The target is a bacterial DNA-binding transcriptional regulator of the ArsR family.

Target sequence: MPELLPQPTREEIDLSVVFSTLSDPLRRTAIAFLATLPDYEERNCVSFGFPVAKASLTHHFKILREAGLISQIDYGNRRASSLRRDDIEARFPGLLAMLTDELNREGGIEKAVNSAGKR

Starting minibinder: DDDDDDRVAFAMFEIAENAPSMSREDIEKIAKRVKERIEKAKKKGNDKMVSILELLLMYLRRVLRRMSQ

This is the structural model for those sequences.
Amino acid sequence: MPELLPQPTREEIDLSVVFSTLSDPLRRTAIAFLATLPDYEERNCVSFGFPVAKASLTHHFKILREAGLISQIDYGNRRASSLRRDDIEARFPGLLAMLTDELNREGGIEKAVNSAGKR
Amino acid sequence: DDDDDDRVAFAMFEIAENAPSMSREDIEKIAKRVKERIEKAKKKGNDKMVSILELLLMYLRRVLRRMSQ
Repeated sequence: MPELLPQPTREEIDLSVVFSTLSDPLRRTAIAFLATLPDYEERNCVSFGFPVAKASLTHHFKILREAGLISQIDYGNRRASSLRRDDIEARFPGLLAMLTDELNREGGIEKAVNSAGKR
Repeated sequence: DDDDDDRVAFAMFEIAENAPSMSREDIEKIAKRVKERIEKAKKKGNDKMVSILELLLMYLRRVLRRMSQ
């Protein structure tokens, strides 16, 4: 059976943790990109095209899950991530729009992904 | 020193979580305090805190614009 990995409840999401998490350009770009997708769209962490090792991506996405920004489901043979849009909009209206506007100002997803992967 | 700054930042985030339900005047007051803390963090070279607070300020300004049409 698919298994939802541990995550905070909506009420446990903490704005200071959210902004600390999003201060990293890779994590901020990932959330902004997920926000452009249809509701409940699932993606694996490598599908974003970040030029970093998979272990690093796995770590970044664990941080996003623990902050309450994404849900992760373990299907056994694969793991998928999706944006917790309803929870984020209920707690912090306008935050996702802020992030997508910044992504567009940076030149869109392809440019932001290539820049976020630099060390 | 840095513990007091962290306590003040934490308090600002707790207040800011309620920004969508606050008056324009109250949001403007907290945004001004956030700007002052950004300058303090810059003088101390705390780049991480600067980045976090700049996101907070950007968010507060977005809440304000949603209120003004």

All structures and binding outcomes described here are computed predictions, and none has been measured.

## Step 1: E17D

E17D shortens an acidic side chain in the binder's first helix. Glu17 rests against target Leu15, hydrogen bonds to its backbone and forms a salt bridge with target Arg91, while lying near the like charge of target Asp14. The calculation disfavors the change, so the starting design remains the current lead.

Aspartate keeps the Leu15 contact and the salt bridge and avoids Asp14, but loses the hydrogen bond. Reaching that backbone probably matters more than relieving the repulsion.

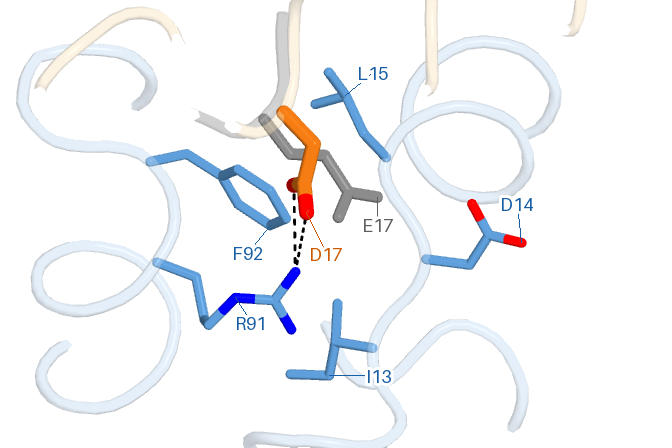
E17D beside target Asp14, Leu15 and Arg91, with the old side chain in gray, the new one in orange and target residues in blue. Throughout, dashed lines are the polar contacts of just the one model drawn; the text goes by what most predictions agree on, which may be fewer bonds.

## Step 2: L56E

In the binder's third helix, L56E puts a charge in place of a leucine that lies against target Phe19. The variant is expected to be a weaker binder and is dropped.

Glutamate still meets Phe19, but the interface shifts. Binder Phe13 loses target Ser16 and Phe19, while binder Leu55 gains target Met98 and binder Tyr59 gains a hydrogen bond to the backbone of target Pro93. These gains apparently cannot offset the lost packing and the cost of a carboxylate against a nonpolar ring.

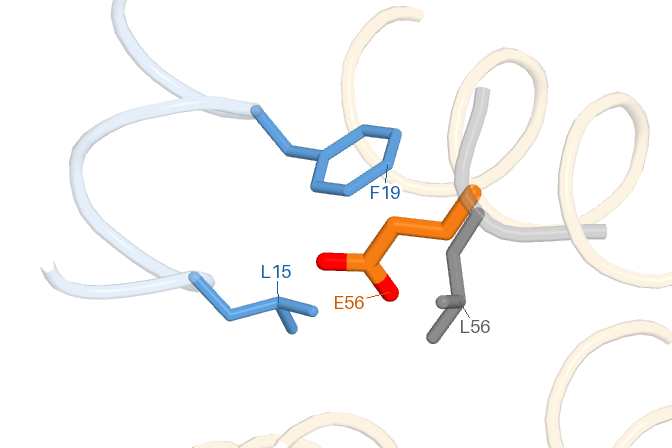
L56E with target Leu15 and Phe19.

## Step 3: I30L

I30L swaps isomers in the binder's second helix, where Ile30 has no lasting contact with the target. This is predicted to be helpful, and the variant becomes the current lead.

Leu30 also stays off the interface, so contacts do not explain the gain. Leucine suits helices better than β-branched isoleucine and may steady the fold.

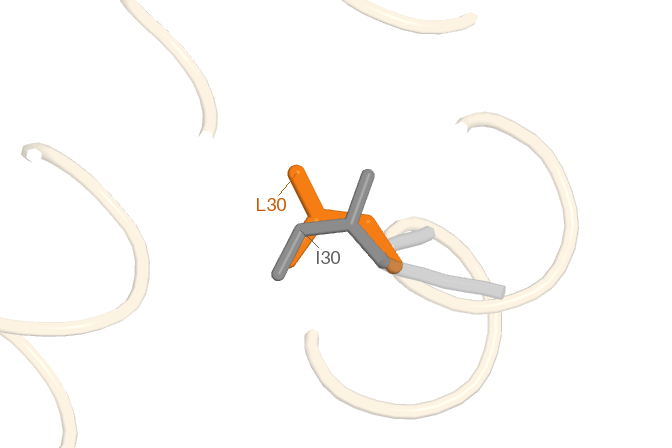
I30L, with no target residue near enough to draw.

## Step 4: I52F

Binder Ile52, in the third helix, touches target Phe19 and Ser20, and I52F gives it an aromatic ring. The change is predicted to be very damaging and is not kept.

The variant cannot be placed reliably on the target, so its contacts are unknown. The rigid ring may be too large for the space that isoleucine fills.

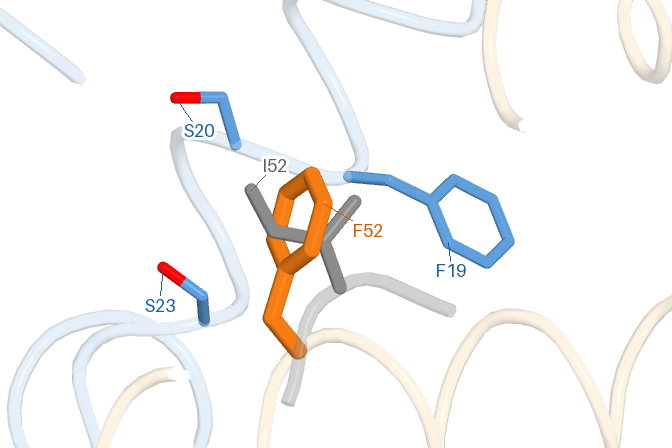
I52F with target Phe19, Ser20 and Ser23.

## Step 5: E17P

E17P substitutes proline for the binder glutamate that engages target Leu15 and Arg91. Affinity is expected to fall sharply, and Glu17 stays.

Proline only grazes Leu15, and both the hydrogen bond and the salt bridge disappear. Binder Pro20 also leaves target Pro93, although binder Leu55 picks up target Met98. Proline gives up more interactions than aspartate and probably distorts the first helix too, which would fit the larger penalty.

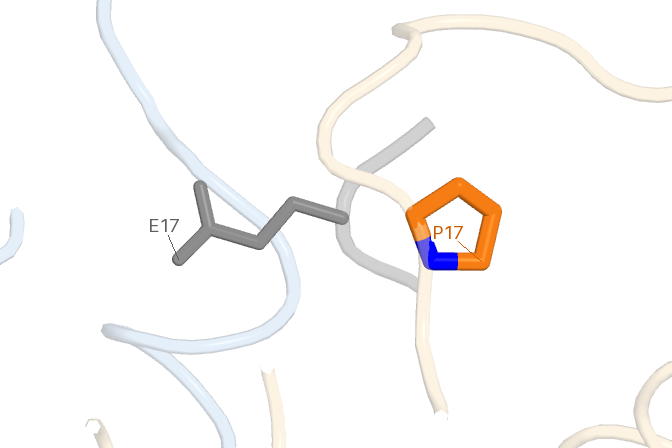
E17P, with the old binder overlaid on the new pose and no target residue close enough to show.

## Step 6: L55Y

L55Y replaces a third-helix leucine that nestles against target Phe19 and Leu22. The calculation strongly disfavors it, leaving the current lead in place.

No dependable binding arrangement emerges. Tyrosine plausibly brings too much bulk to this nonpolar patch, along with a hydroxyl that would need a partner if buried.

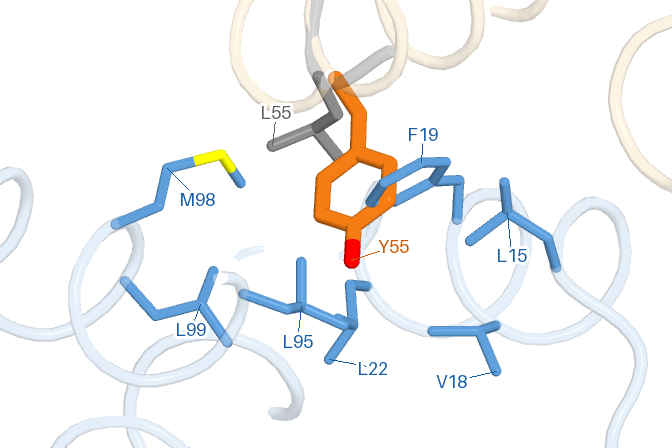
L55Y overlaid on the earlier design's pose, among target residues including Phe19, Leu22, Leu95 and Met98.

## Step 7: Y59N

Binder Tyr59 extends from the third helix to target Leu15, Phe19, Phe92 and Leu95. Y59N exchanges it for a small amide. The result is expected to be a much weaker binder and is set aside.

The prediction does not settle on a trustworthy complex. Asparagine is probably too short and too polar to cover this hydrophobic cluster.

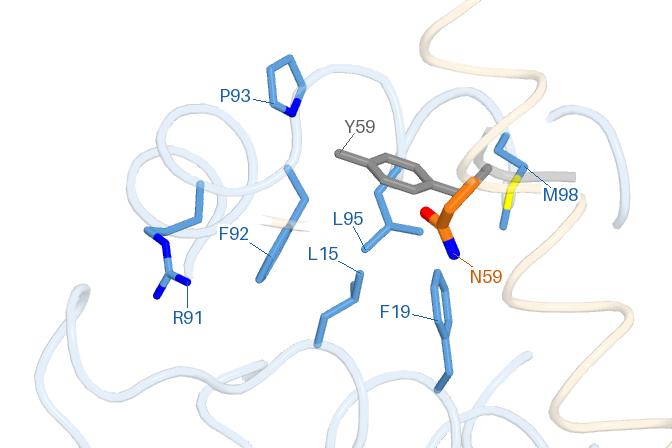
Y59N superimposed on the earlier design's pose, near target Leu15, Phe19, Phe92 and Leu95.

## Step 8: L55F

L55F places a phenyl ring where binder Leu55 meets target Phe19 and Leu22. It is predicted to be very harmful, so leucine is retained.

Phe55 loses both partners and lies against target Arg28 instead. Since phenylalanine and tyrosine both fare badly, the likely problem is the size and flat shape of the ring, with or without a hydroxyl.

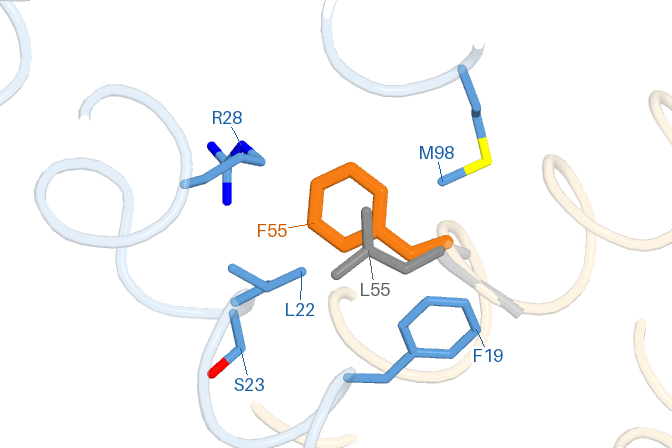
L55F with target Phe19, Leu22 and Arg28.

## Step 9: Y59Q

Y59Q puts glutamine in place of the binder tyrosine that contacts target Leu15, Phe19, Phe92 and Leu95. This change is heavily disfavored by the calculation and goes no further.

Where the variant would sit is uncertain. Glutamine reaches farther than asparagine, which suggests that extra length cannot make an amide stand in for a broad ring.

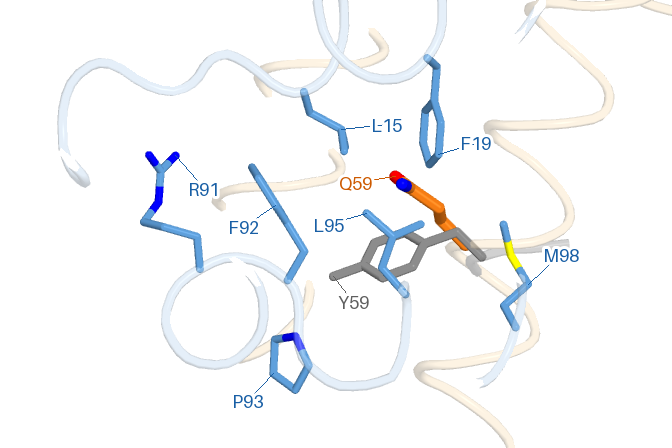
Y59Q laid over the earlier design's pose, with target Leu15, Phe19, Phe92 and Leu95.

## Step 10: Y59I

With Y59I, a branched hydrocarbon replaces the binder ring facing target Leu15, Phe19, Phe92 and Leu95. The change is expected to reduce affinity greatly, and Tyr59 remains.

Again the modelled complex is too uncertain to interpret. Hydrophobicity alone seems insufficient, although isoleucine's β-branching could be a separate handicap.

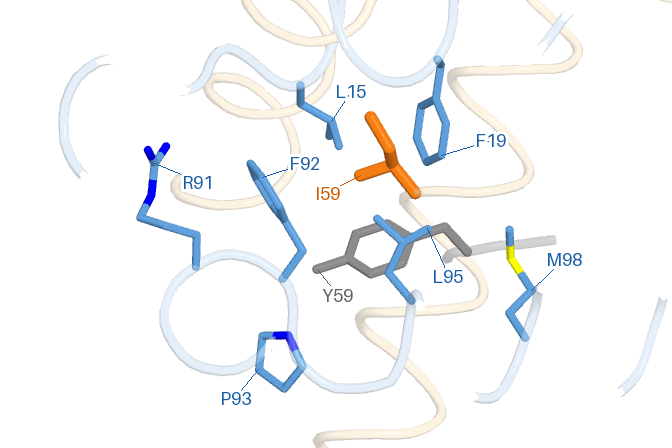
Y59I placed on the earlier design's pose, beside target Leu15, Phe19, Phe92 and Leu95.

## Step 11: E14K

E14K reverses the charge of binder Glu14, a first-helix residue with no persistent target contact. The change is predicted to be advantageous and joins I30L in the current lead.

Lys14 makes no stable contact either, so the reason can only be inferred. It sits about one turn from binder Glu17, where a positive charge might stabilize the helix or soften repulsion from the region around target Asp14.

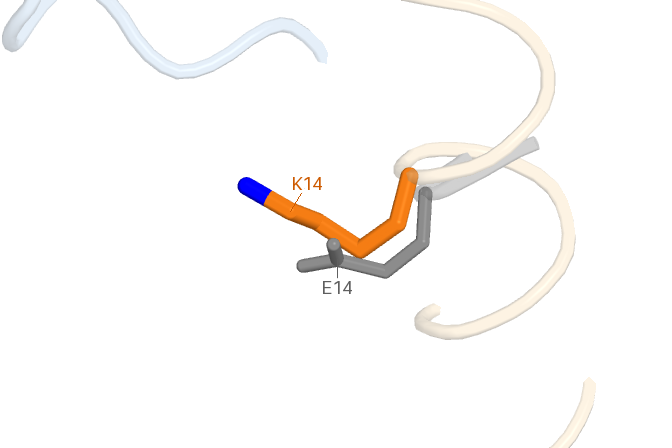
E14K, with no target residue within drawing range.

## Step 12: K40R

K40R exchanges one basic residue for another in the binder's second helix, where Lys40 does not consistently touch the target. It is predicted to be harmless but brings no clear gain, so it is not adopted.

Arg40 likewise finds no regular target partner. Keeping the same charge away from the interface presumably alters little.

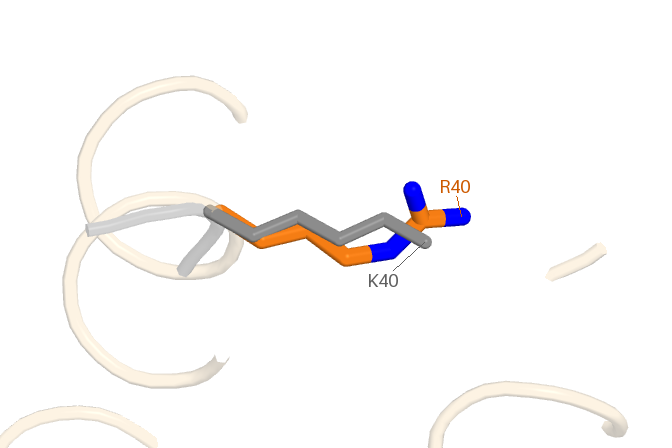
K40R, with no target residue close enough to appear.

## Step 13: L56F

L56F enlarges the third-helix leucine that leans on target Phe19. The calculation strongly disfavors this variant, and the current lead stands.

Phe56 still touches Phe19, and binder Tyr59 gains a hydrogen bond to the backbone of target Pro93, so the contacts do not account for the penalty. That bond also appears with L56E and may signal a shifted fit. Both results suggest that the position suits a nonpolar side chain of leucine's size.

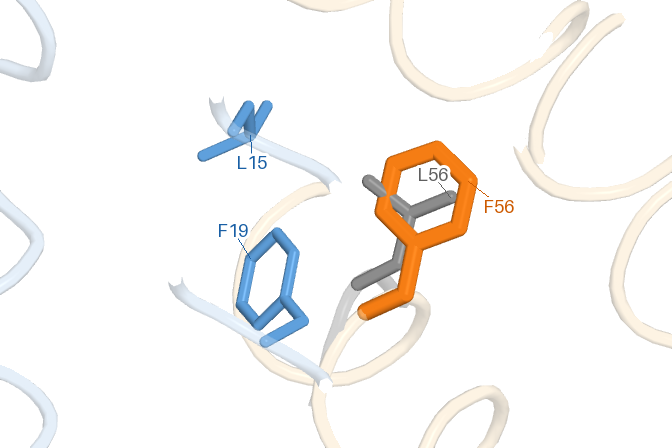
L56F with target Leu15 and Phe19.

## Step 14: S51T

Binder Ser51, in the third helix, just brushes target Ser23, and S51T adds a methyl group to it. The change is predicted to be tolerated, with about the same outcome as the current lead, which keeps serine.

Thr51 makes fuller contact with target Ser23. A little more packing against a small polar residue at the rim is probably worth little.

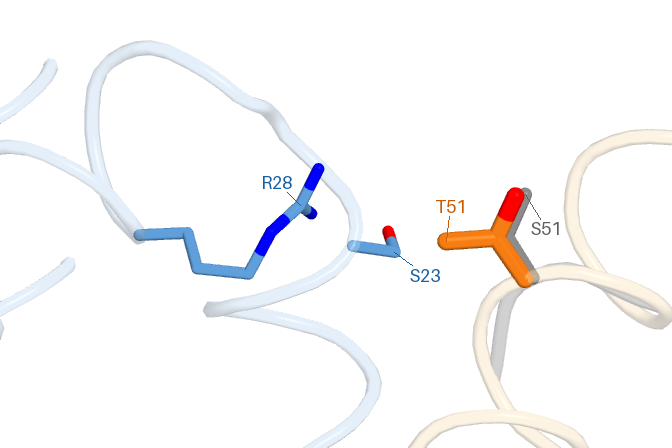
S51T with target Ser23 and Arg28.

## Step 15: R62Q

R62Q removes a charge from the binder's third helix, where Arg62 lies along target Gly94, Ala97 and Met98 and forms a salt bridge with target Asp101. Affinity is expected to stay about the same, and the change is not carried forward.

Gln62 keeps the Gly94 and Met98 contacts but loses Ala97 and the salt bridge. That ion pair may contribute little, as is common where water competes for both charges.

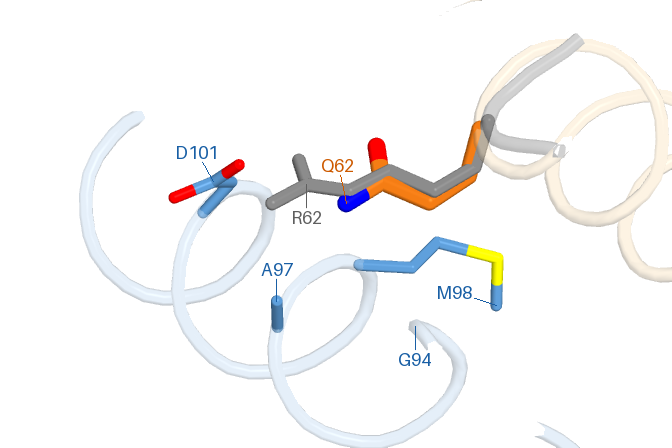
R62Q with target Gly94, Ala97, Met98 and Asp101.

## Step 16: Y59L

Y59L introduces leucine at binder Tyr59, which in the current lead touches target Phe19, Phe92 and Leu95. This is predicted to be highly damaging, and tyrosine is kept.

The calculation yields no reliable placement. Leucine is hydrophobic and comfortable in a helix, so polarity and β-branching cannot explain all the losses here. The likeliest common cause is the missing reach and surface of the aromatic side chain.

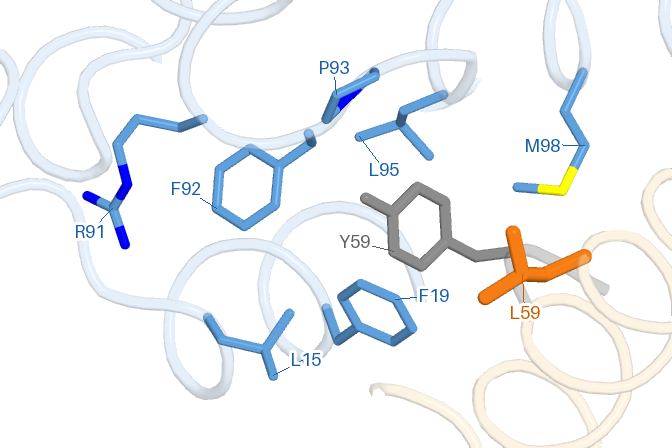
Y59L overlaid on the earlier design's pose, with target Phe19, Phe92 and Leu95.

## The resulting design

The best design overall carries I30L and E14K and is expected to be a much stronger binder than the start, with a confidently predicted interface.

Final sequence: DDDDDDRVAFAMFKIAENAPSMSREDIEKLAKRVKERIEKAKKKGNDKMVSILELLLMYLRRVLRRMSQ

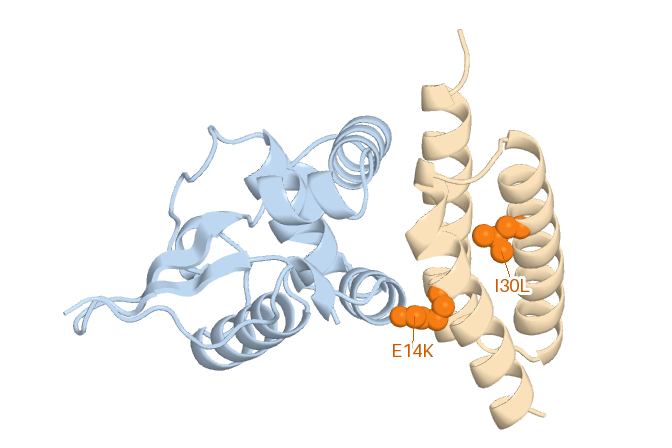
The whole final complex, with the target in pale blue, the binder in pale orange and the I30L and E14K side chains as orange spheres.

## What the target wants

The predictions favor a close-fitting hydrophobic face around target Phe19, which binder Phe13, Ile52, Leu55, Leu56 and Tyr59 all touch. Binder positions 52, 55 and 56 do best with their medium-sized aliphatic side chains. Aromatic rings are strongly disfavored at all three, and an acid is disfavored at 56. Position 59, which also reaches target Phe92 and Leu95, favors tyrosine over every amide and aliphatic replacement tried, though other aromatics are untested.

At binder position 17, the predictions favor glutamate, which reaches both the backbone of target Leu15 and target Arg91, over aspartate and especially proline. Binder positions 51 and 62 each tolerate the polar replacement tried, and the salt bridge to target Asp101 appears dispensable. Binder Phe13, Pro20, Met58 and Arg66 contact the target but are never varied, so their preferences are unknown.

Both predicted gains come from positions without lasting target contact. The calculations therefore favor preserving this binding face, avoiding added bulk or charge at its center, and refining the helices that support it.